Student: The target is bacteriohemerythrin from a Betaproteobacteria bacterium.

Target sequence: MDWIAWDDTLDTGHAGMDADHKELAELFNLLRDAVERGAGKAACAQVLDDIIRRAQTHFELEQRLMTQHRYPKAEQHAAEHAMLIGQALDYREGFDMDSATARSALMRFPEVWLAFHILFSDKELAAFLARTRDTPGEQ

Starting binder: MDIEDEEEEKDEIFEIMRELVREYKKFMSRGDGDDEEKEPIKAIFRAIIMALFNILRELFKRELKR

Predicted starting complex, target first:
């Protein structure tokens, strides 16, 4: 099954965010491929752990950007990060317990999770950052 | 509701979320309005998708308690 196709509607215009998003999409594809080929539980768990670590690192980049530029919606954006990480960790725990629901969710959650976060939150942050870069001032 | 019915409900919720994301992408790609005109519709999509995320998480937590 194809993930939500990566296209330029997901590009934010911020190089750091776009690079992180592409890395996350690649990891999601690795997870899907591992599950589809019947890779062992430990191999799938390692990809899941990589996804969670890269998502946390990506959110840390965004937190730094929001703080540095005094982004007005920083609290709402950070709350979305916490919700998304919390769900991923819940599903990760269920995967360790061999939950069929967790396995099914992990096949589908990343597609909606990543696209939702980009389309509704990261694009808005990237647009804000672009506007503040145009403000005259010391470099 | 038995386990098979709950799995179908989760599958349906995921498909609805995928459809909402696709419809929102189409809405945003039209370029027929400014950002202020699109904000109320964006807020509606966000609220629905957020509600669906929460429903999925609650269904998942209930299953783990069983």
């Amino acid at each position: 099954m194809d993930w939500i196709a990566w296209d330029d509607t997901l590009d934010t215009g911020h190089a750091g965010m776009d690079a992180d998003h592409k890395e996350l999409a690649e990891l999601f594809n690795l997870l899907r491929d591992a599950v589809e080929r019947g890779a062992g539980k430990a191999a799938c768990a390692q990809v899941l752990d990589d996804i969670i670590r890269r998502a946390q690192t990506h959110f840390e980049l965004e937190q730094r950007l929001m703080t540095q530029h005094r982004y007005p919606k920083a609290e709402q954006h950070a709350a979305e990060h916490a919700m998304l990480i919390g769900q991923a960790l819940d599903y990760r725990e269920g995967f360790d317990m061999d939950s069929a629901t967790a396995r099914s969710a992990l096949m589908r959650f990343p597609e909606v999770w990543l696209a939702f976060h980009i389309l509704f939150s990261d694009k808005e942050l990237a647009a804000f950052l672009a506007r503040t870069r145009d403000t005259p001032g010391e470099q | 509701m038995d386990i098979e019915d709950e799995e179908e409900e989760k599958d349906e919720i995921f498909e609805i979320m995928r459809e909402l994301v696709r419809e929102y992408k189409k809405f945003m790609s039209r370029g027929d309005g400014d950002d202020e005109e699109k904000e109320p519709i964006k807020a509606i999509f966000r609220a629905i998708i957020m509600a669906l995320f929460n429903i999925l998480r609650e269904l998942f937590k209930r299953e783990l308690k069983r």

All structures and binding changes here are computed predictions, unconfirmed by measurement.

The first design swaps the binder's Tyr24 to Gln, Phe53 to Met, Leu56 to Ala and Phe60 to His. On the target, Tyr24 touches Leu119 and Phe120, Phe53 a patch including Met83, Val112 and Phe116, Leu56 grazes Tyr91, and Phe60 covers Asp90 and Tyr91. What happens to the bound state?

Tutor: It is predicted to be destabilised, so the start remains our baseline. His60 hydrogen-bonds to the backbone of the target's Asp90, but Gln24 and Met53 cover less surface, which may outweigh that.

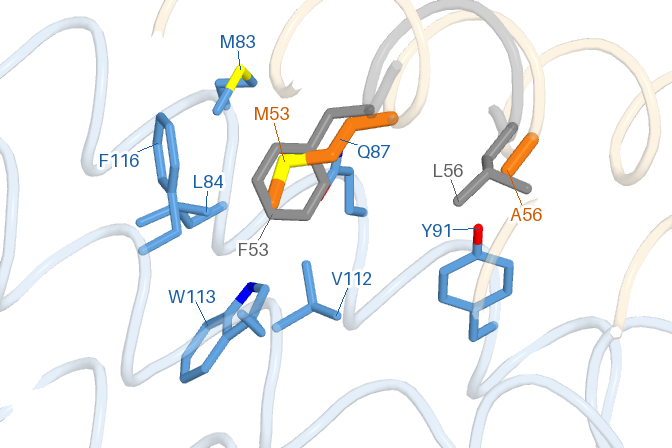
Phe53 to Met and Leu56 to Ala near the target's Tyr91, Val112 and Phe116, with old side chains gray, new ones orange and target residues blue. Throughout, dashed lines are the polar contacts of just the one model drawn; the discussion ignores those that don't recur across predictions.

Student: Next come Phe14 to Leu, Arg46 to Glu, Phe53 to Val and Leu64 to Val. The originals contact the target's Arg108, Glu80, Phe116 and Met97, respectively. True or false: binding changes very little.

Tutor: False; predicted binding deteriorates sharply. No reliable bound arrangement emerges, so any explanation is tentative. Glu46 could repel the target's Glu80, and the other swaps shrink hydrophobic side chains.

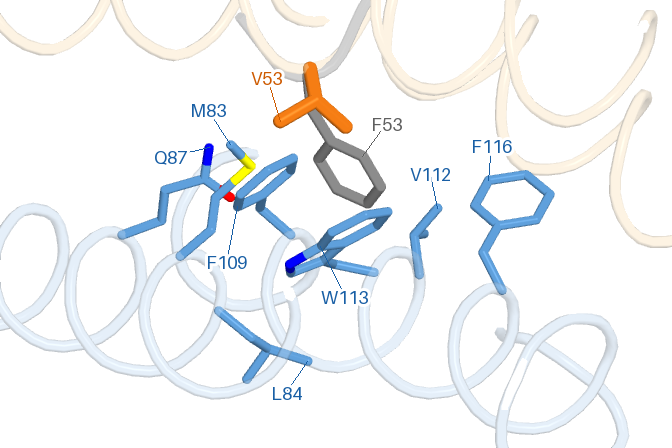
Phe53 to Val near the target's Met83, Val112 and Phe116.

Student: Take Glu7 to Arg, Phe14 to Tyr, Arg46 to Tyr and Ile49 to Arg. On the target, Glu7 hydrogen-bonds to Thr101, Phe14 touches Arg108, Arg46 pairs with Glu80, and Ile49 meets Phe116 and Phe120. Does binding weaken or strengthen?

Tutor: Neither; the prediction is steady, and the baseline stays. Arg49 takes over the salt bridge to the target's Glu80, perhaps compensating for the loss of Arg46.

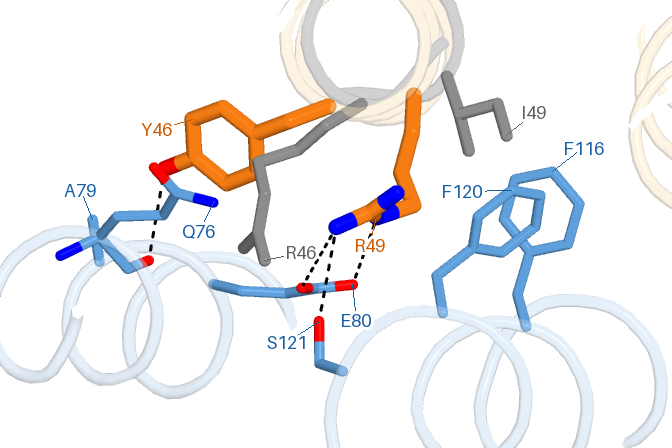
Arg46 to Tyr and Ile49 to Arg near the target's Gln76, Glu80 and Phe120, with the old binder overlaid on the new pose.

Student: Do Arg18 to Met, Ile49 to Arg, Arg57 to Lys and Glu63 to Leu do anything to binding? The originals meet the target's Glu111, Phe116, Asp90 and Thr101, respectively.

Tutor: Yes, they are predicted to weaken it. Arg49 again reaches the target's Glu80, but the salt bridges to its Glu111 and Asp90 vanish, a plausible cost.

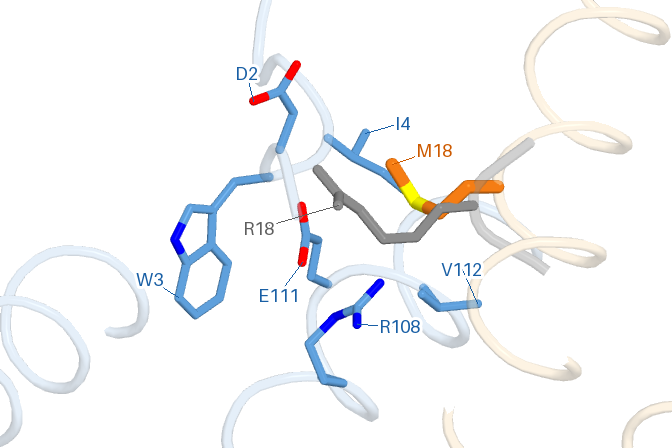
Arg18 to Met near the target's Ile4, Glu111 and Val112.

Student: Would binding be better or worse after Phe53 to Met alone? The ring touches the target's Met83, Gln87, Phe109, Val112, Trp113 and Phe116.

Tutor: Neither, it is expected to be similar, so Phe53 stays. Met53 keeps the target's Val112 and Phe116, suggesting that a flexible hydrophobic chain suffices.

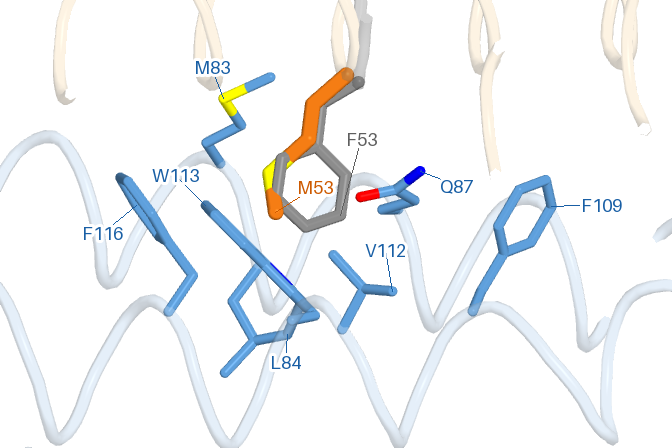
Phe53 to Met near the target's Val112, Trp113 and Phe116.

Student: Consider Lys25 to Arg, Ser29 to Arg, Arg57 to Asn and Phe60 to His. On the target, Lys25 pairs with Asp7, Ser29 has no lasting contact, Arg57 pairs with Asp90, and Phe60 covers Asp90 and Tyr91. Better, worse or tie?

Tutor: Better, by prediction, and this becomes the baseline. Both new arginines form salt bridges to the target's Asp7, while Arg25 also hydrogen-bonds to its Thr9 and Ala5 backbone. His60 bonds to the target's Asp90 backbone. These gains may outweigh losing Arg57's salt bridge, though no swap is isolated.

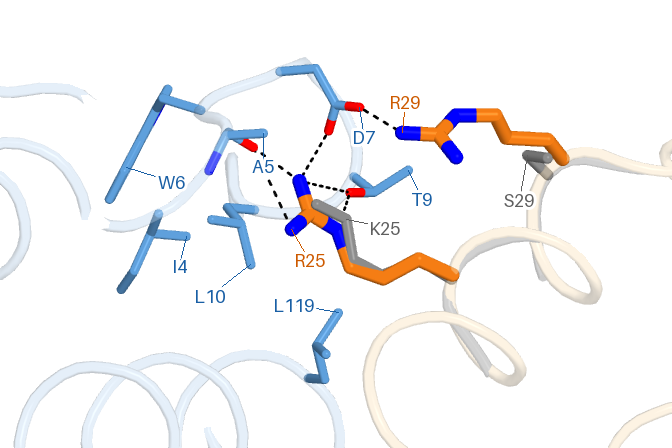
Lys25 to Arg and Ser29 to Arg near the target's Ala5, Asp7 and Thr9.

Student: How does Arg25 to Thr affect the bound state? Besides those polar bonds, Arg25 touches the target's Leu10 and Leu119.

Tutor: The modelled complex is destabilised. Thr25 reaches only the target's Thr9, so arginine's length and charge probably matter.

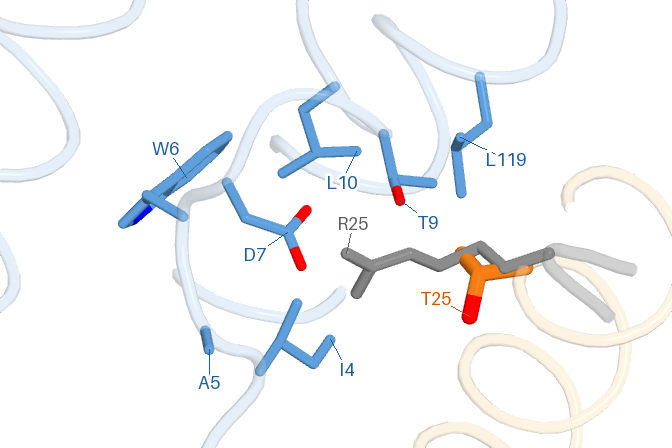
Arg25 to Thr near the target's Asp7, Thr9 and Leu119.

Student: Now Val21 to Leu, Arg29 to Tyr, Phe45 to Gln and Leu64 to Arg. On the target, Val21 grazes Ala115, Arg29 pairs with Asp7, Phe45 meets Phe120, and Leu64 skims Asp90 and Glu93. True or false: little changes.

Tutor: False; computed binding deteriorates. Leu21 gains hydrophobic contacts and Arg64 gains salt bridges. However, Tyr29 loses the target's Asp7, and polar Gln45 may suit its Phe120 poorly.

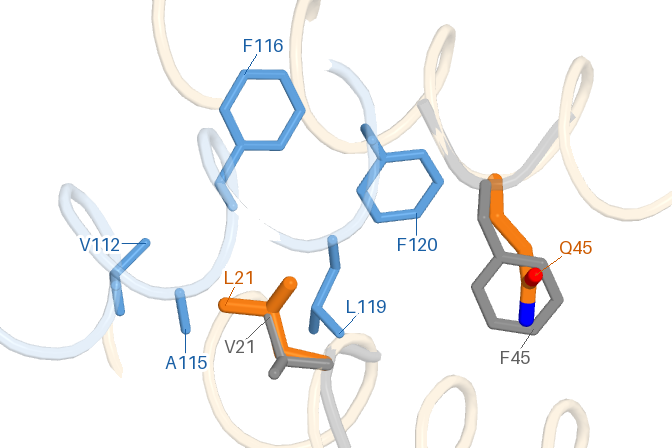
Val21 to Leu and Phe45 to Gln near the target's Val112, Phe116 and Phe120.

Student: Do Arg18 to Lys, Tyr24 to Phe, Glu39 to Ala and Phe53 to Ala weaken or strengthen binding? The originals lie by the target's Glu111, Phe120, Glu124 and Phe116, respectively.

Tutor: They weaken it, in the prediction. Ala39 removes a like-charge pairing and Phe24 keeps its contacts, but Lys18 loses the salt bridge and Ala53 gives up most of its patch. Either loss could contribute.

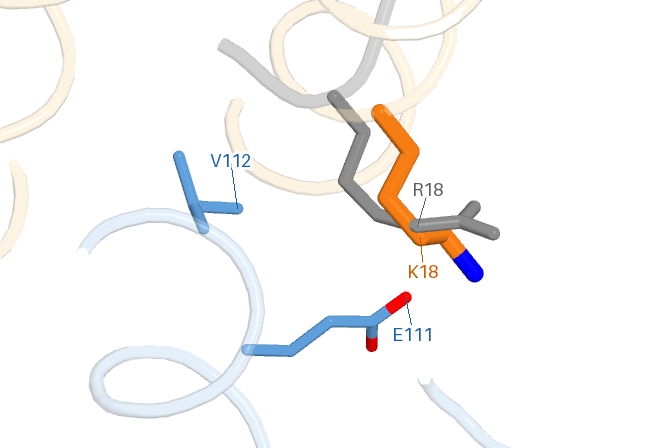
Arg18 to Lys near the target's Glu111 and Val112.

Student: Does Arg29 to Lys do anything? Arg29 contacts the target's Asp7 and Thr9.

Tutor: Not really, it is predicted to be neutral, and Arg29 stays. Lys29 keeps both contacts, so either positive side chain seems adequate.

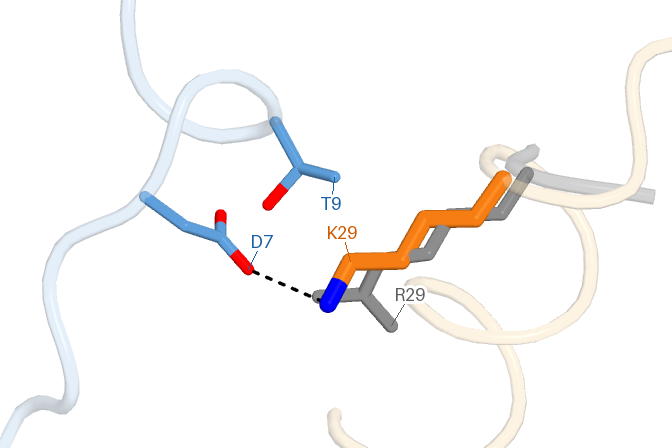
Arg29 to Lys near the target's Asp7 and Thr9.

Student: Is binding better or worse after Lys42 to Ile? Lys42 lies against the target's Phe120 and pairs with its Glu124.

Tutor: Much worse, according to the prediction. Ile42 loses the salt bridge and hardly reaches that ring. Lysine probably fits because it has both a long hydrocarbon stem and a charged tip.

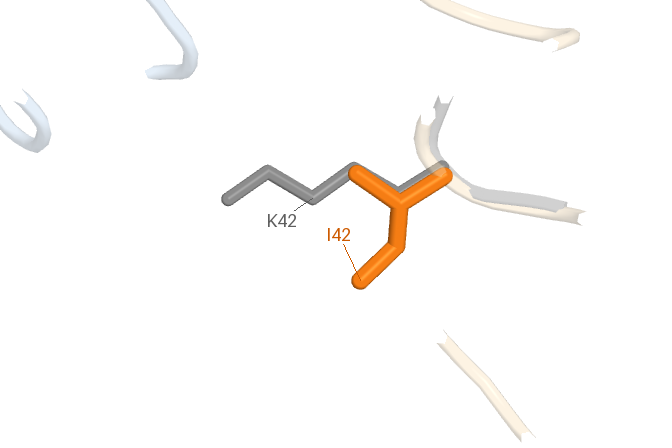
Lys42 to Ile, with the old binder overlaid on the new pose and no target residue near enough to draw.

Student: Phe14 rests on the target's Ala105, Arg108 and Phe109. Tag Phe14 to Pro as better, worse or tie.

Tutor: A predicted tie, so Phe14 stays. Pro14 touches only the target's Arg108, and proline usually strains helices. A new salt bridge from the binder's Glu7 to that arginine might compensate.

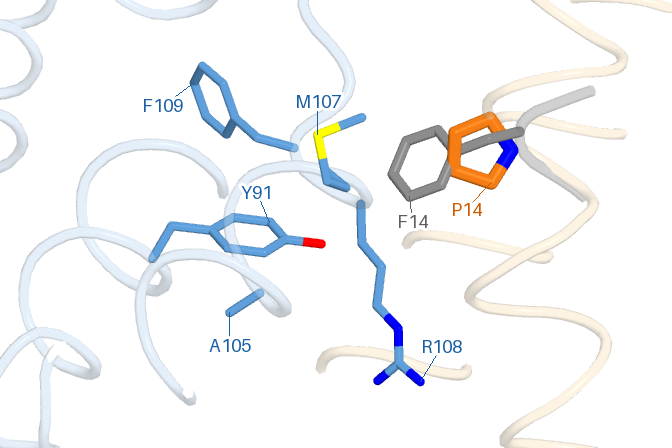
Phe14 to Pro near the target's Ala105, Arg108 and Phe109.

Student: Arg18 forms a salt bridge with the target's Glu111. What does Arg18 to Asn do to the bound state?

Tutor: It is expected to destabilise it. Asn18 touches the target's Val112 instead, and is probably too short to replace arginine's contact, besides lacking its charge.

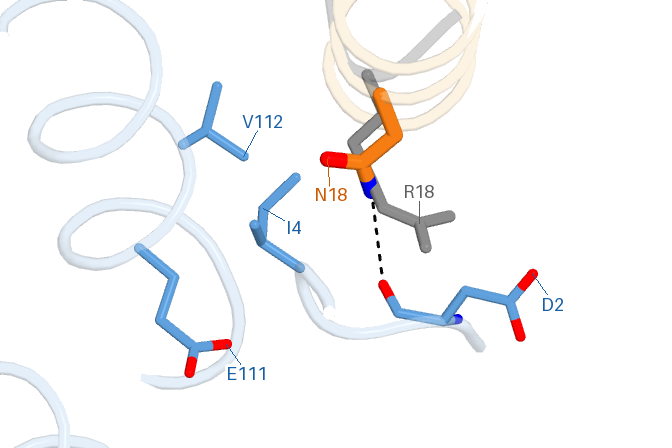
Arg18 to Asn near the target's Glu111 and Val112.

Student: Leu64 only skims the target's Asp90, Glu93, Gly94 and Met97. True or false: Leu64 to Met changes binding very little.

Tutor: True, as computed, and Leu64 stays. Met64 rests against the target's Glu93, but this edge position seems to contribute little.

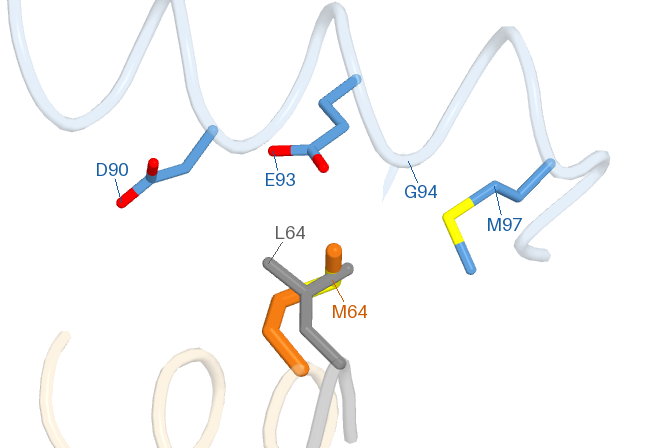
Leu64 to Met near the target's Glu93 and Met97.

Student: Does Lys42 to Asp, at the contact with the target's Phe120 and Glu124, weaken or strengthen binding?

Tutor: It greatly weakens predicted binding. Asp42 scarcely reaches the ring and may repel the glutamate. Since isoleucine also fares badly, losing lysine's reach and charge is the likelier common cause.

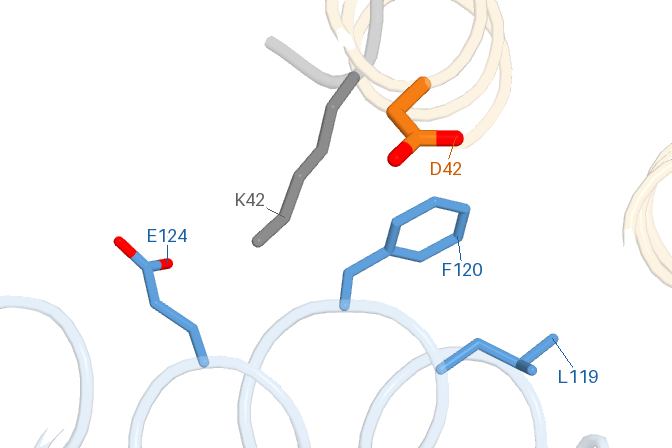
Lys42 to Asp near the target's Phe120 and Glu124.

Student: Does Phe53 to Met do anything on the current baseline? Here Phe53 touches the target's Met83, Gln87, Val112 and Phe116.

Tutor: Yes, it greatly strengthens predicted binding and becomes the baseline. Met53 meets the target's Val112, Trp113 and Phe116, while the binder's Lys10 gains a hydrogen bond to the target's Thr101. The same swap is neutral on the starting binder, so its value appears to depend on context. The contacts don't fully explain so large a gain.

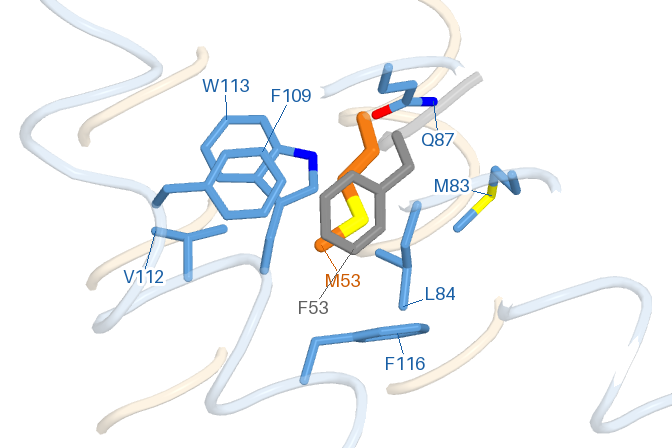
Phe53 to Met near the target's Val112, Trp113 and Phe116.

Student: Next are Asp11 to Glu, Phe14 to Tyr, Asn57 to Gln and His60 to Met. Asp11 has no lasting contact, Phe14 touches the target's Arg108 and Trp113, and Asn57 and His60 hydrogen-bond to its Asp90. Better or worse?

Tutor: Worse, the prediction suggests, despite new polar bonds from Glu11 and Tyr14. Met60 loses histidine's bond to the target's backbone, and the binder's positions 14, 17 and 53 lose the target's Trp113, which may cost more.

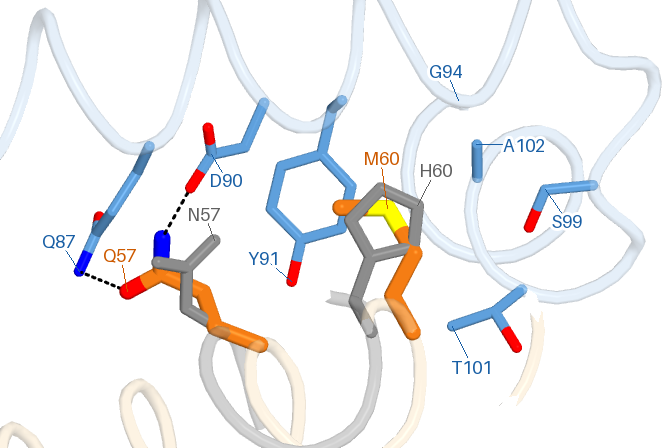
His60 to Met and Asn57 to Gln near the target's Gln87, Asp90 and Tyr91.

Student: Try Val21 to Ile, Met28 to Ile, Pro40 to Gln and Phe45 to Leu. On the target, Val21 grazes Val112, Met28 touches Thr9, Leu119 and Lys123, Pro40 has no stable partner, and Phe45 meets Phe120. Better, worse or tie?

Tutor: Better in the prediction, giving a new baseline. Ile21 sits more firmly on the target's Val112, Leu45 keeps its Phe120, and Ile28 keeps only its Thr9. Gln40 makes no lasting contact but may suit the helix better than proline. The credit can't be divided.

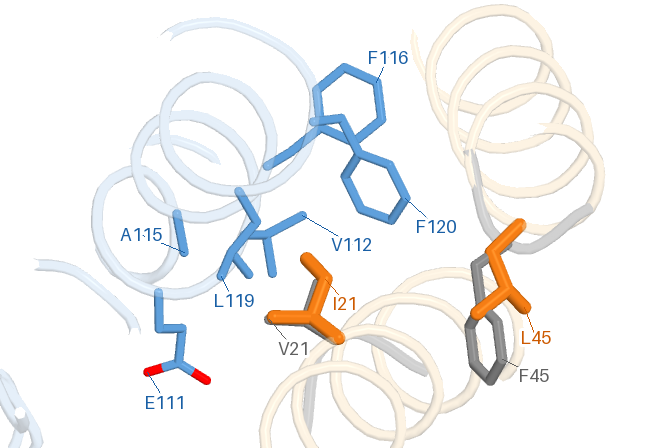
Val21 to Ile and Phe45 to Leu near the target's Val112 and Phe120.

Student: How do Phe14 to Val, Arg18 to Asn, Leu56 to Glu and Lys61 to Leu affect the bound state? Phe14 and Leu56 touch the target's Trp113, Arg18 its Glu111, and Lys61 its Asp90.

Tutor: It is predicted to be destabilised. Glu56 hydrogen-bonds to the target's Tyr91, but both it and Val14 lose the target's Trp113. Asn18, already unfavorable alone, probably adds to the cost.

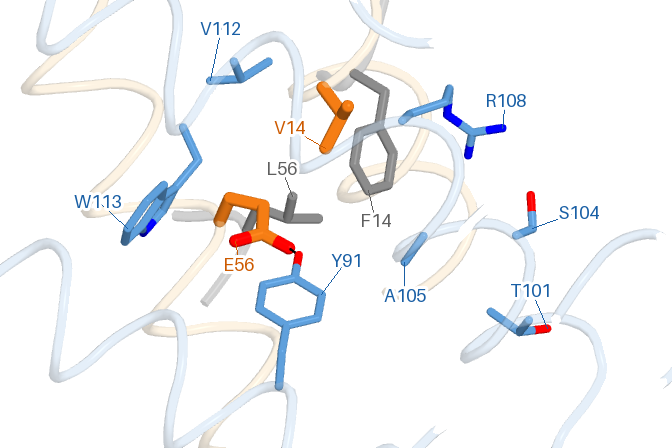
Phe14 to Val and Leu56 to Glu near the target's Tyr91, Arg108 and Trp113.

Student: Which design is best overall?

Tutor: The baseline carrying Arg25, Arg29, Asn57 and His60, then Met53, then Ile21, Ile28, Gln40 and Leu45. It is predicted to bind far better than the start, with a confidently modelled interface.

Final binder: MDIEDEEEEKDEIFEIMRELIREYRKFIRRGDGDDEEKEQIKAILRAIIMALMNILNELHKRELKR

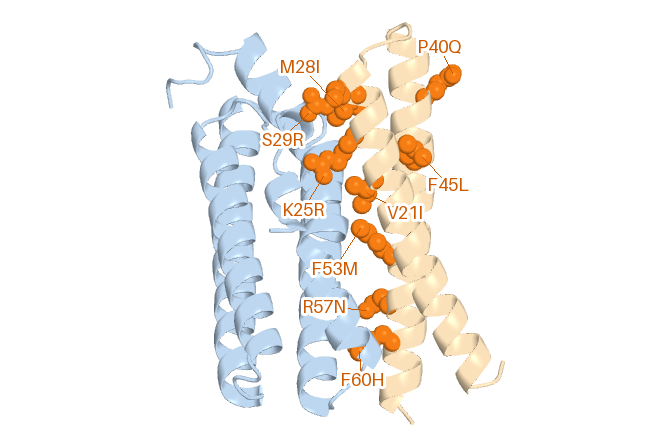
The final complex, with the target pale blue, the binder pale orange and side chains that differ from the start as orange spheres.

Student: What does this target want from a binder?

Tutor: The predictions favor a hydrophobic centre with positive charges around it. The binder's Met17, Ile21, Tyr24, Leu45, Ile49, Met53 and Leu56 cover the target's Val112, Trp113, Phe116 and Phe120. At position 53, methionine matches or beats phenylalanine, depending on context.

Around that centre, the clearest preference is for Lys42, against the target's Phe120 and Glu124. Arg18 is favored by the target's Glu111, and Arg25 plus Arg29 or Lys29 by its Asp7. The best design also keeps Arg46 by the target's Glu80 and hydrogen-bonds to its Asp90 through Asn57 and His60, though these are never tested singly. Positions 14 and 64 appear more tolerant.

The predictions argue against short, uncharged or acidic replacements at binder positions 18, 25 and 42. Less certainly, they disfavor small side chains at 53 and trading hydrophobic contact with the target's Trp113 for extra polar bonds.